# Antibody variants against ribosomal protein bL28B

The target was large ribosomal subunit protein bL28B from Streptomyces coelicolor: MSAHCMLTGARPGFGNRISHSHRRTSRRFDPNIQTKRYWLPSENRHVRLRLSTKGIRTVDSIGVEAAVARIRARGVRI

The starting antibody Fv, with each chain numbered sequentially, was: VH: QVQLVQSGAEVKKPGASVKVSCKASGYTFTDSFINWVRQAPGQGLEWMGEIIIDLNLAYYDEKFQGRVTMTRDTSISTAYMELSRLRSDDTAVYYCARIAFRNHYSMDYWGQGTTVTVSS VL: DIQMTQSPSFLSASVGDRVTITCRASQSVLSYLAWYQQKPEKAPKRLIYKATNLQSGVPSRFSGSGSGTEFTLTISSLQPEDFATYYCQQLLPATMTFGQGTKLEIK

Here is the predicted structure of the unmutated complex.
Amino acid sequence: MSAHCMLTGARPGFGNRISHSHRRTSRRFDPNIQTKRYWLPSENRHVRLRLSTKGIRTVDSIGVEAAVARIRARGVRI
Amino acid sequence: QVQLVQSGAEVKKPGASVKVSCKASGYTFTDSFINWVRQAPGQGLEWMGEIIIDLNLAYYDEKFQGRVTMTRDTSISTAYMELSRLRSDDTAVYYCARIAFRNHYSMDYWGQGTTVTVSS
Amino acid sequence: DIQMTQSPSFLSASVGDRVTITCRASQSVLSYLAWYQQKPEKAPKRLIYKATNLQSGVPSRFSGSGSGTEFTLTISSLQPEDFATYYCQQLLPATMTFGQGTKLEIK
């Protein structure tokens, strides 16, 4: 599984080979991953999310509570 | 003016698949989510799934997991919902609905609906 | 999944009445809740977003309140055009469930 953004992860049917990881460092997967801190009110703590630029736009649109729920639904620990 | 226009009514036999289209206009398609909601005759609204257009990332309700696929073509501002292995209880009106980026996460514009009838 | 239960399922009322519809979530959805109005053979229309905010163009007789697990839609003085089915929807987790609906009929 080649994850390059905590929100997006690997698409279904893609990013599932180890040899793929060498080619996966290409720009098309994750040229601009950032770690961004968010306050998570429901858990009274900050969380750090690794997100692409598009991932940040999505989190800013749906809010951190909904974003964390989606990330956890993919099995990613926060 | 924001508009979502869906493809026309479909009549299908059990076991077939249906693919409904939803063409968006009047806004930046990639700055949105498209949700699919269905309504069986005389019944309530049932959420099926959501696609994040910019990310091409879809989330499905557990009930439809394995039978539904949500896709999009950004070159023609169109979202698609495909439901396979149709059964008679899939007879419903299927709606697409928009959630815009930076505009209060909920469905502000809806398509006109597409009636899908599944009968022997 | 978060279950959304609306109460009542149907309501008969007269023009001018104050109408209250409630929606309860099986667990907290914070303020990730919307209210929709649907008339026969029409697509739903958003009335309320983020639990309490009135959609532009919706008459001020409509209001939403609540957060967490209990939410209320109120119509302060019912008008003839308000006879419809009303749905709440939670939008917090990846699965975004609707309440079963409340049909509001003319008495």

All structures and outcomes here were predicted by computer, and none was checked by experiment.

## Heavy-chain N to M at position 56 and Y to L at 105, light-chain Y to V at 32

Heavy-chain N56 had no steady contact, while Y105 lay against target I62 and hydrogen-bonded to target R70. Light-chain Y32 bonded to the target's I62 backbone and touched its E65 and A66.

This variant ranked lower than the starting baseline. Leucine kept only the I62 contact and valine made no steady one, suggesting it was too short to replace tyrosine.

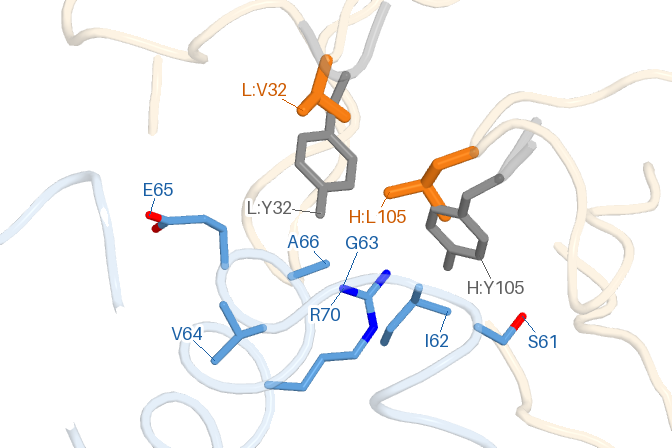
Heavy-chain Y to L at position 105 and light-chain Y to V at 32, old side chains gray and new orange, with target I62, E65, A66 and R70 in blue. Each close-up shows one of several predicted models, with close polar atoms joined by dashes; the text counts only contacts that most of the models share.

## Light-chain L to Y at position 92

In CDR-L3, L92 rested on target E65 and A66. The mutation was predicted to impair binding. Tyrosine kept both contacts and added a hydrogen bond to E65, so the contacts did not explain the drop.

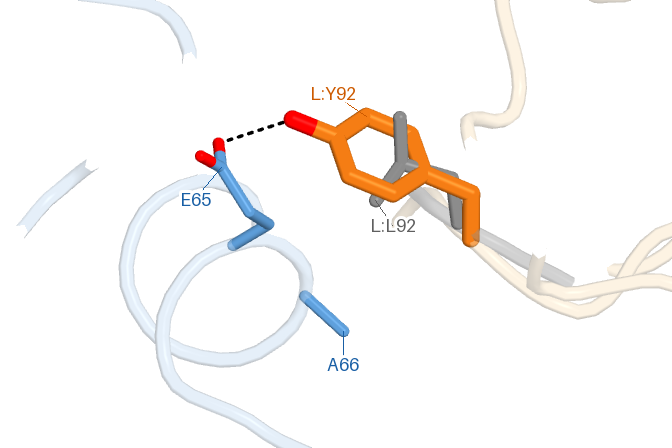
Light-chain L to Y at position 92, beside target E65 and A66.

## Heavy-chain D to W at position 31 and N to K at 56, light-chain L to V at 92

Heavy-chain D31 formed a salt bridge with target R57, heavy-chain N56 had no steady partner, and light-chain L92 touched target E65 and A66.

The variant was a poorer predicted binder. Neither tryptophan nor lysine engaged the target, and valine only grazed it. Losing the charge pair, the leucine packing or both may have been responsible.

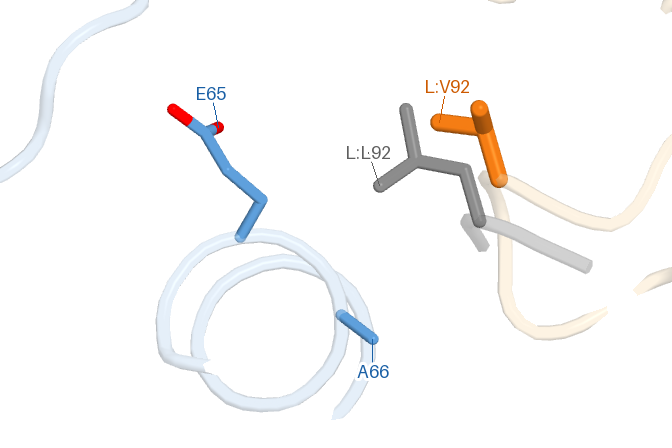
Light-chain L to V at position 92, beside target E65 and A66.

## Heavy-chain Y to L at position 105

This CDR-H3 tyrosine, which contacted target I62 and R70, was now replaced alone. The mutation was predicted to be tolerated, and the baseline stayed. Leucine still covered I62 but lost the R70 hydrogen bond, so hydrophobic contact seemed to matter more here than the hydroxyl.

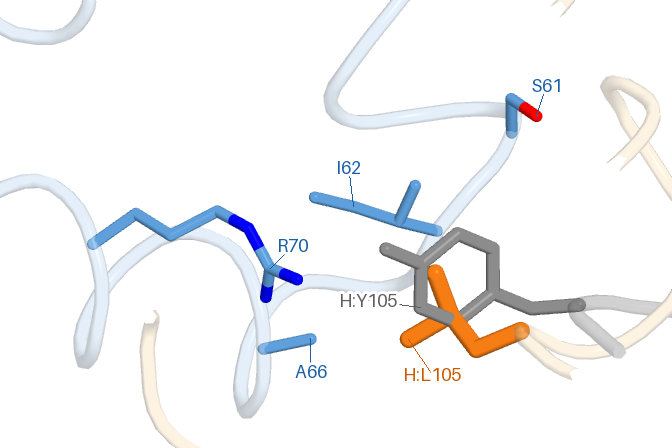
Heavy-chain Y to L at position 105, with target I62 and R70.

## Heavy-chain R to Q at position 102, light-chain L to R at 30

The backbone of heavy-chain R102 hydrogen-bonded to target S61, and light-chain L30 leaned on target E65.

The pair was predicted to be severely damaging. Arginine near a glutamate might look attractive, but the antibody could not be placed reliably on the target, leaving the cause unresolved.

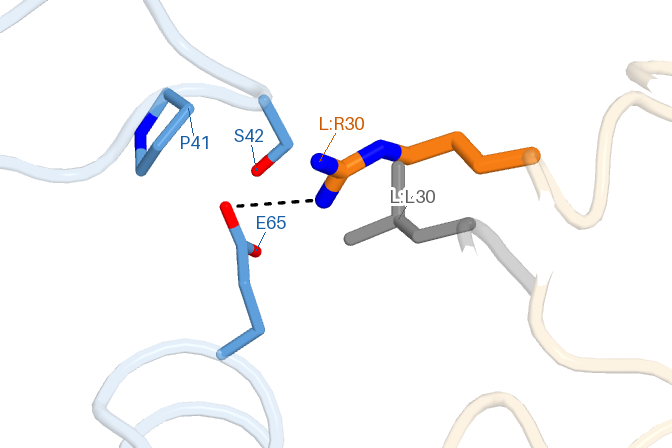
Light-chain L to R at position 30, near target P41, S42 and E65.

## Heavy-chain L to M at position 55, A to V at 58 and N to R at 103

In CDR-H2, L55 sat against target K54 and T58. Heavy-chain A58 and N103 had no steady contacts.

This variant ranked higher and became the baseline. Methionine lay against target K54 and G55, arginine brushed target S61, and valine made no lasting contact. Nearby, the heavy-chain D54 backbone bonded to target K54, and heavy-chain L57 reached target L7. Flexible methionine may have helped the loop settle, although the mutations were not separated.

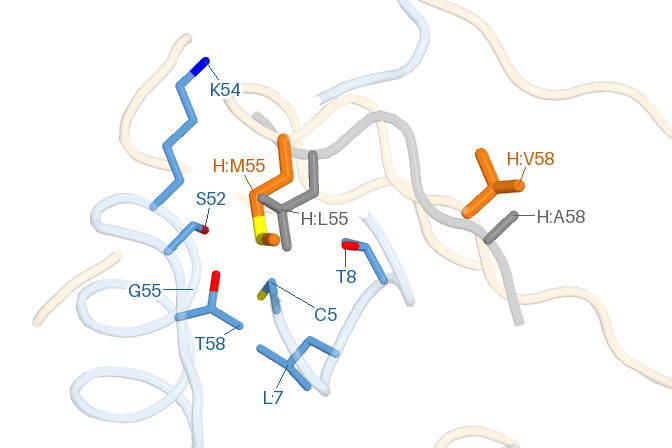
Heavy-chain L to M at position 55 and A to V at 58, with target L7, K54, G55 and T58.

## Light-chain L to S at position 91

Light-chain L91 only skimmed target A66. The variant ranked about level with the baseline and was not kept. Serine made the same glancing contact, suggesting that the larger side chain had contributed little.

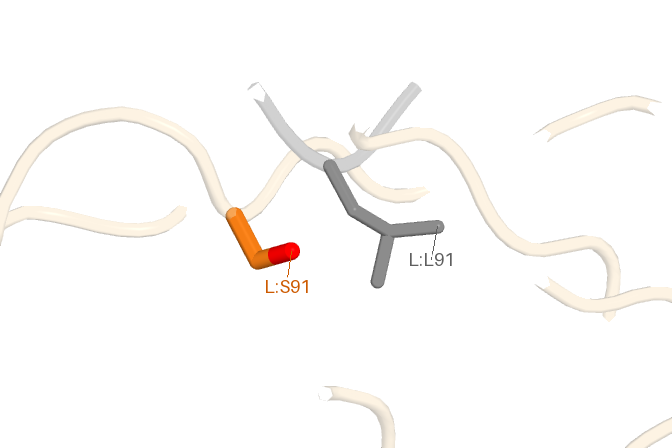
Light-chain L to S at position 91, with no target residue close enough to draw.

## Heavy-chain A to P at position 100, light-chain T to S at 95

Neither original residue touched the target consistently. The mutations were predicted to be tolerated but were not carried forward. Proline grazed target S61, which lost its hydrogen bond to the heavy-chain R102 backbone, apparently at little cost.

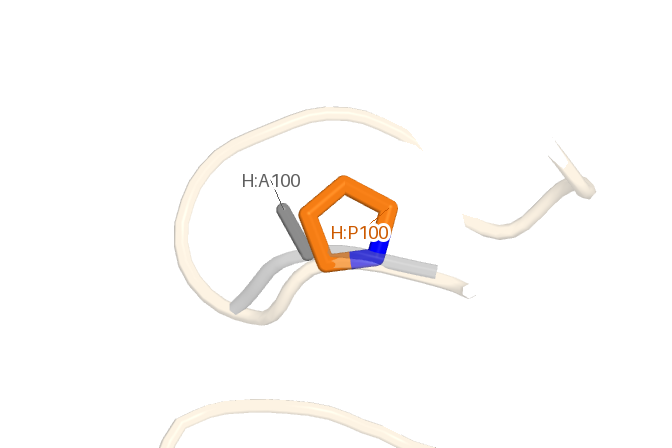
Heavy-chain A to P at position 100, with no target residue within drawing range.

## Heavy-chain A to P at position 100

Heavy-chain A100, which lacked a steady partner, was next mutated alone. The variant ranked about the same, leaving the baseline unchanged. Proline made no steady contact either, and CDR-H3 seemed to accommodate its rigid ring without benefiting.

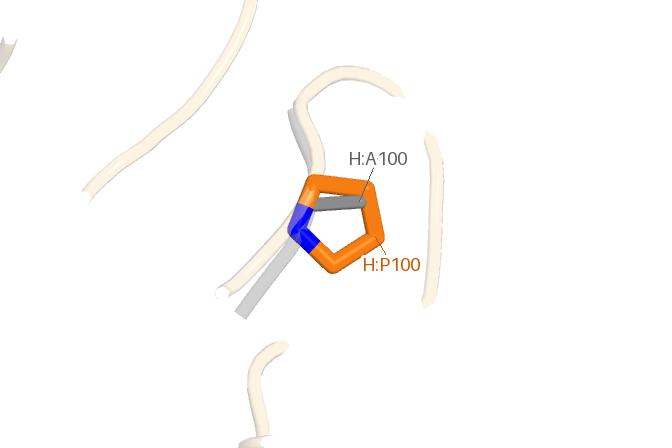
Heavy-chain A to P at position 100, too far from the target for any of its residues to appear.

## Heavy-chain M to D at position 55 and L to V at 57, light-chain A to E at 94

Heavy-chain M55 touched target K54 and G55, heavy-chain L57 covered target L7 and T8, and light-chain A94 just reached target R70.

The variant was a far poorer predicted binder, with no dependable model of the complex. Stripping hydrophobic surface from CDR-H2 or burying new charges could have outweighed any attraction to the target's basic residues.

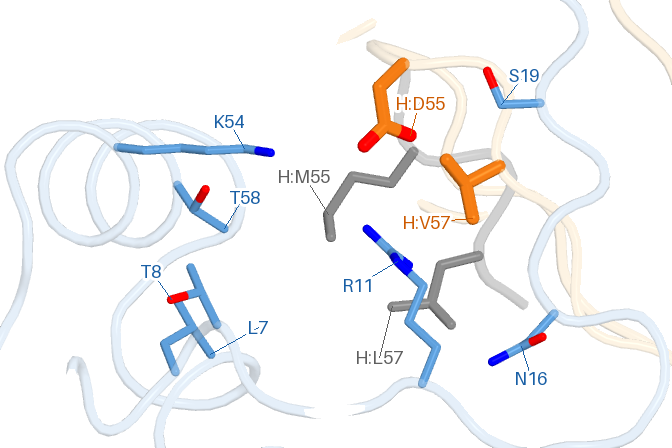
Heavy-chain M to D at position 55 and L to V at 57, with target L7, T8 and K54.

## Heavy-chain D to Q at position 54 and R to H at 102

Heavy-chain D54 contacted target K54 and formed a salt bridge with target R57. Heavy-chain R102 bonded to target S61 through its backbone.

The mutations were predicted to impair binding. Histidine preserved that backbone bond, while glutamine hydrogen-bonded to target K54, R57 and T58. These neutral bonds probably could not replace the salt bridge, though histidine may also have contributed.

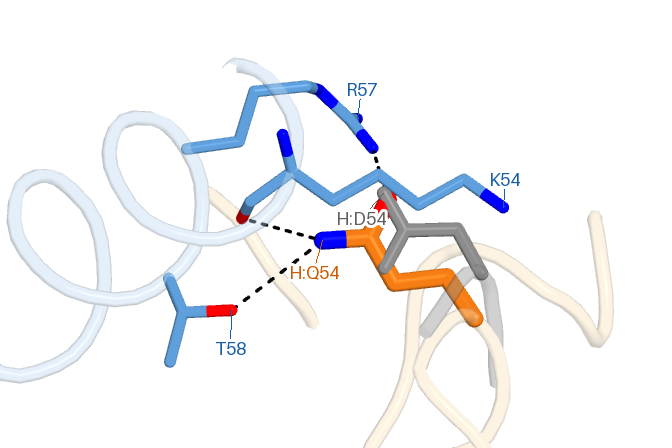
Heavy-chain D to Q at position 54, with target K54, R57 and T58.

## Heavy-chain M to I at position 55, light-chain P to G at 93

Heavy-chain M55 rested on target K54 and G55, while light-chain P93 lightly touched target A69.

The variant ranked slightly higher and became the baseline. Isoleucine contacted target T8 and K54. Target R70 lost its salt bridge with heavy-chain E50 but gained hydrogen bonds to the backbones of light-chain L91 and G93. Glycine may have freed CDR-L3 to turn its carbonyls toward the arginine, but this comparison alone could not assign credit.

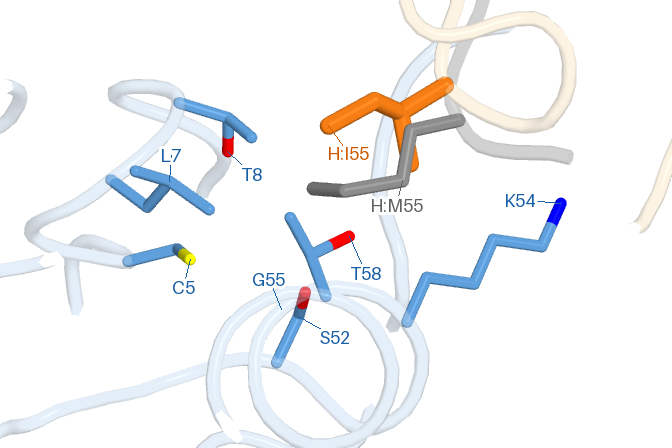
Heavy-chain M to I at position 55, with target T8, K54 and G55.

## Light-chain L to R at position 30, Y to E at 32 and A to E at 94

Light-chain L30 touched target E65, light-chain Y32 engaged target I62, E65 and A66, and light-chain A94 now lay against target R70.

This variant ranked far lower, and its position on the target was too uncertain to interpret. Three new charges plausibly disrupted a surface that had relied on uncharged side chains.

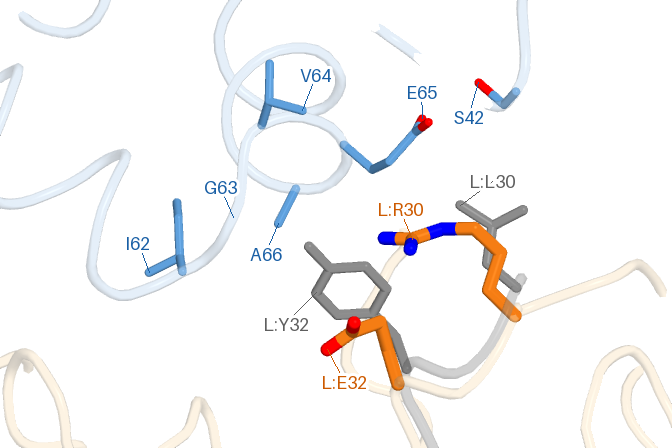
Light-chain Y to E at position 32 and L to R at 30, with target I62, E65 and A66.

## Light-chain Y to K at position 32

In CDR-L1, Y32 hydrogen-bonded to the target's I62 backbone and spanned its E65 and A66.

The mutation was predicted to be damaging. Lysine kept the hydrogen bond and the A66 contact, but neither packed against E65 nor formed a salt bridge with it. The broad aromatic ring apparently suited this site better than a complementary charge.

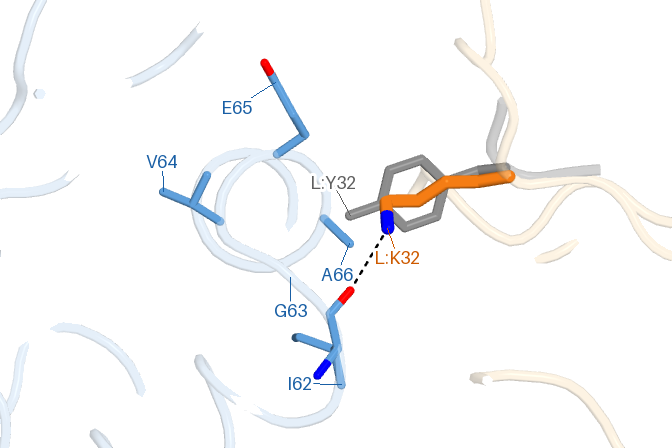
Light-chain Y to K at position 32, with target I62, E65 and A66.

## Heavy-chain R to N at position 102

Heavy-chain R102 made its backbone bond to target S61, with its positive charge close to that of target R57.

Predicted binding was essentially unchanged, and the baseline stayed. Asparagine kept the bond and removed the like-charge pairing, which suggested that any repulsion had been mild.

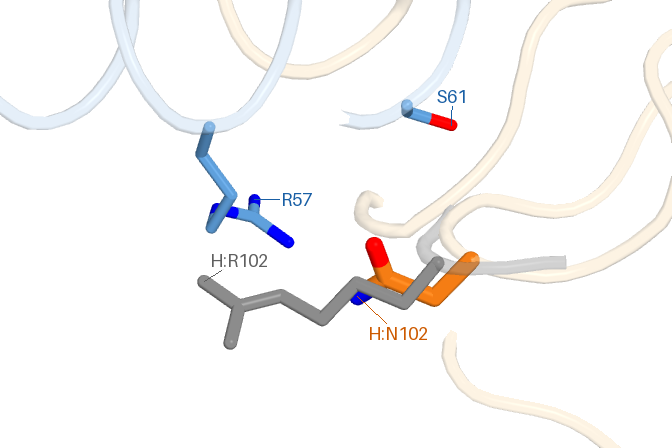
Heavy-chain R to N at position 102, with target R57 and S61.

## Heavy-chain I to M at position 55

Heavy-chain I55 touched target T8 and K54. Restoring methionine, with light-chain G93 retained, gave a better predicted binder and a new baseline.

Methionine contacted target L7, K54 and G55, while heavy-chain Y59 and the V58 backbone gained hydrogen bonds to target R74. The longer, unbranched side chain probably fitted this patch better. The result also pointed to glycine as the source of the earlier slight gain.

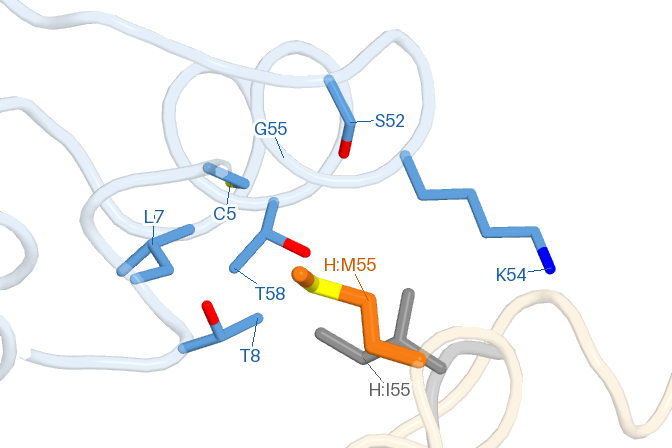
Heavy-chain I to M at position 55, with target L7, K54 and G55.

## Heavy-chain T to Q at position 30 and F to Y at 101

Heavy-chain T30 brushed target R57, and heavy-chain F101 pressed against it.

The variant ranked alongside the baseline and was not adopted. Glutamine had no steady partner, while tyrosine touched target R57, T58 and S61 and hydrogen-bonded to T58. That bond may only have repaid the cost of taking the hydroxyl out of water.

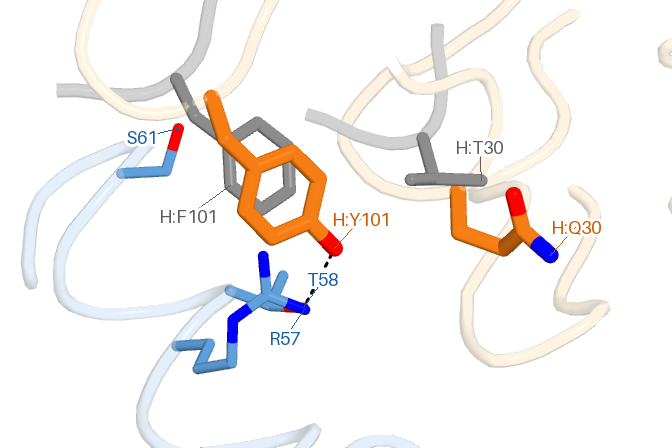
Heavy-chain F to Y at position 101 and T to Q at 30, with target R57, T58 and S61.

## Heavy-chain I to T at position 52 and Y to M at 59, light-chain L to R at 92

Heavy-chain I52 grazed target T58, and heavy-chain Y59 lay along target R70 and R74, hydrogen-bonding to the latter. Light-chain L92 covered target E65 and A66, with its backbone bonded to target R70.

The combination was predicted to impair binding greatly. Threonine made only marginal contacts, and methionine lost target R74. Arginine formed a salt bridge with target E65 and a hydrogen bond to target S42, but gave up A66 and R70. The new polar contacts seemingly could not offset those losses.

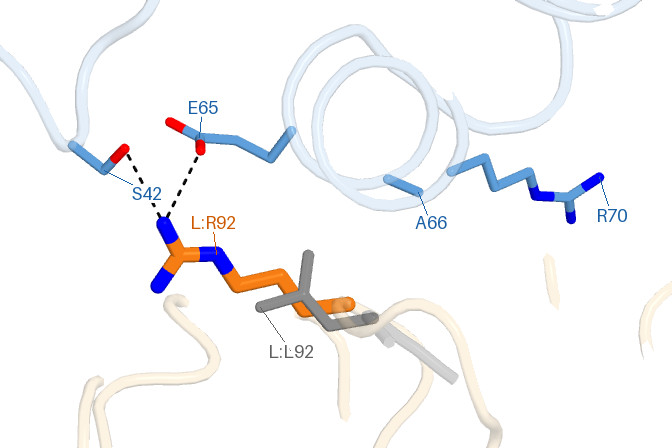
Light-chain L to R at position 92, with target S42, E65, A66 and R70.

## The resulting design

The best design carried heavy-chain L to M at position 55, A to V at position 58 and N to R at position 103, plus light-chain P to G at position 93. It ranked far higher than the start, and its interface was modelled with confidence.

Its sequence was: VH: QVQLVQSGAEVKKPGASVKVSCKASGYTFTDSFINWVRQAPGQGLEWMGEIIIDMNLVYYDEKFQGRVTMTRDTSISTAYMELSRLRSDDTAVYYCARIAFRRHYSMDYWGQGTTVTVSS VL: DIQMTQSPSFLSASVGDRVTITCRASQSVLSYLAWYQQKPEKAPKRLIYKATNLQSGVPSRFSGSGSGTEFTLTISSLQPEDFATYYCQQLLGATMTFGQGTKLEIK

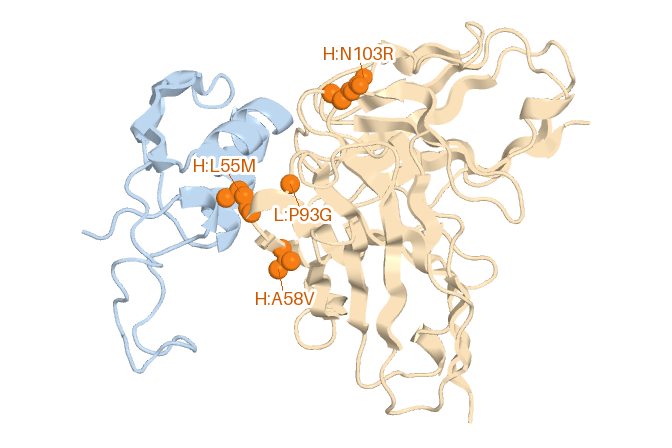
The final complex, with the target pale blue, the antibody pale orange and side chains that differ from the start as orange spheres.

## What this target wanted from a binder

On the heavy chain, the predictions favored aspartates at positions 31 and 54 to pair with target R57, although each was replaced only alongside other mutations. They preferred methionine to isoleucine at 55, against target L7, K54 and G55. Heavy-chain F33, L57, Y59 and F101 supplied hydrophobic or aromatic packing along the target's helices, and either tyrosine or leucine served at 105.

On the light chain, they favored tyrosine at 32 and leucine at 92 over target E65 and A66, with glycine at 93 in a loop whose backbone held target R70.

Above all, the predictions argued against trading packing for charge. Every variant that put a charged residue at heavy-chain 55 or light-chain 30, 32, 92 or 94 ranked lower, even with an opposite charge nearby, though only the lysine at 32 was tried alone.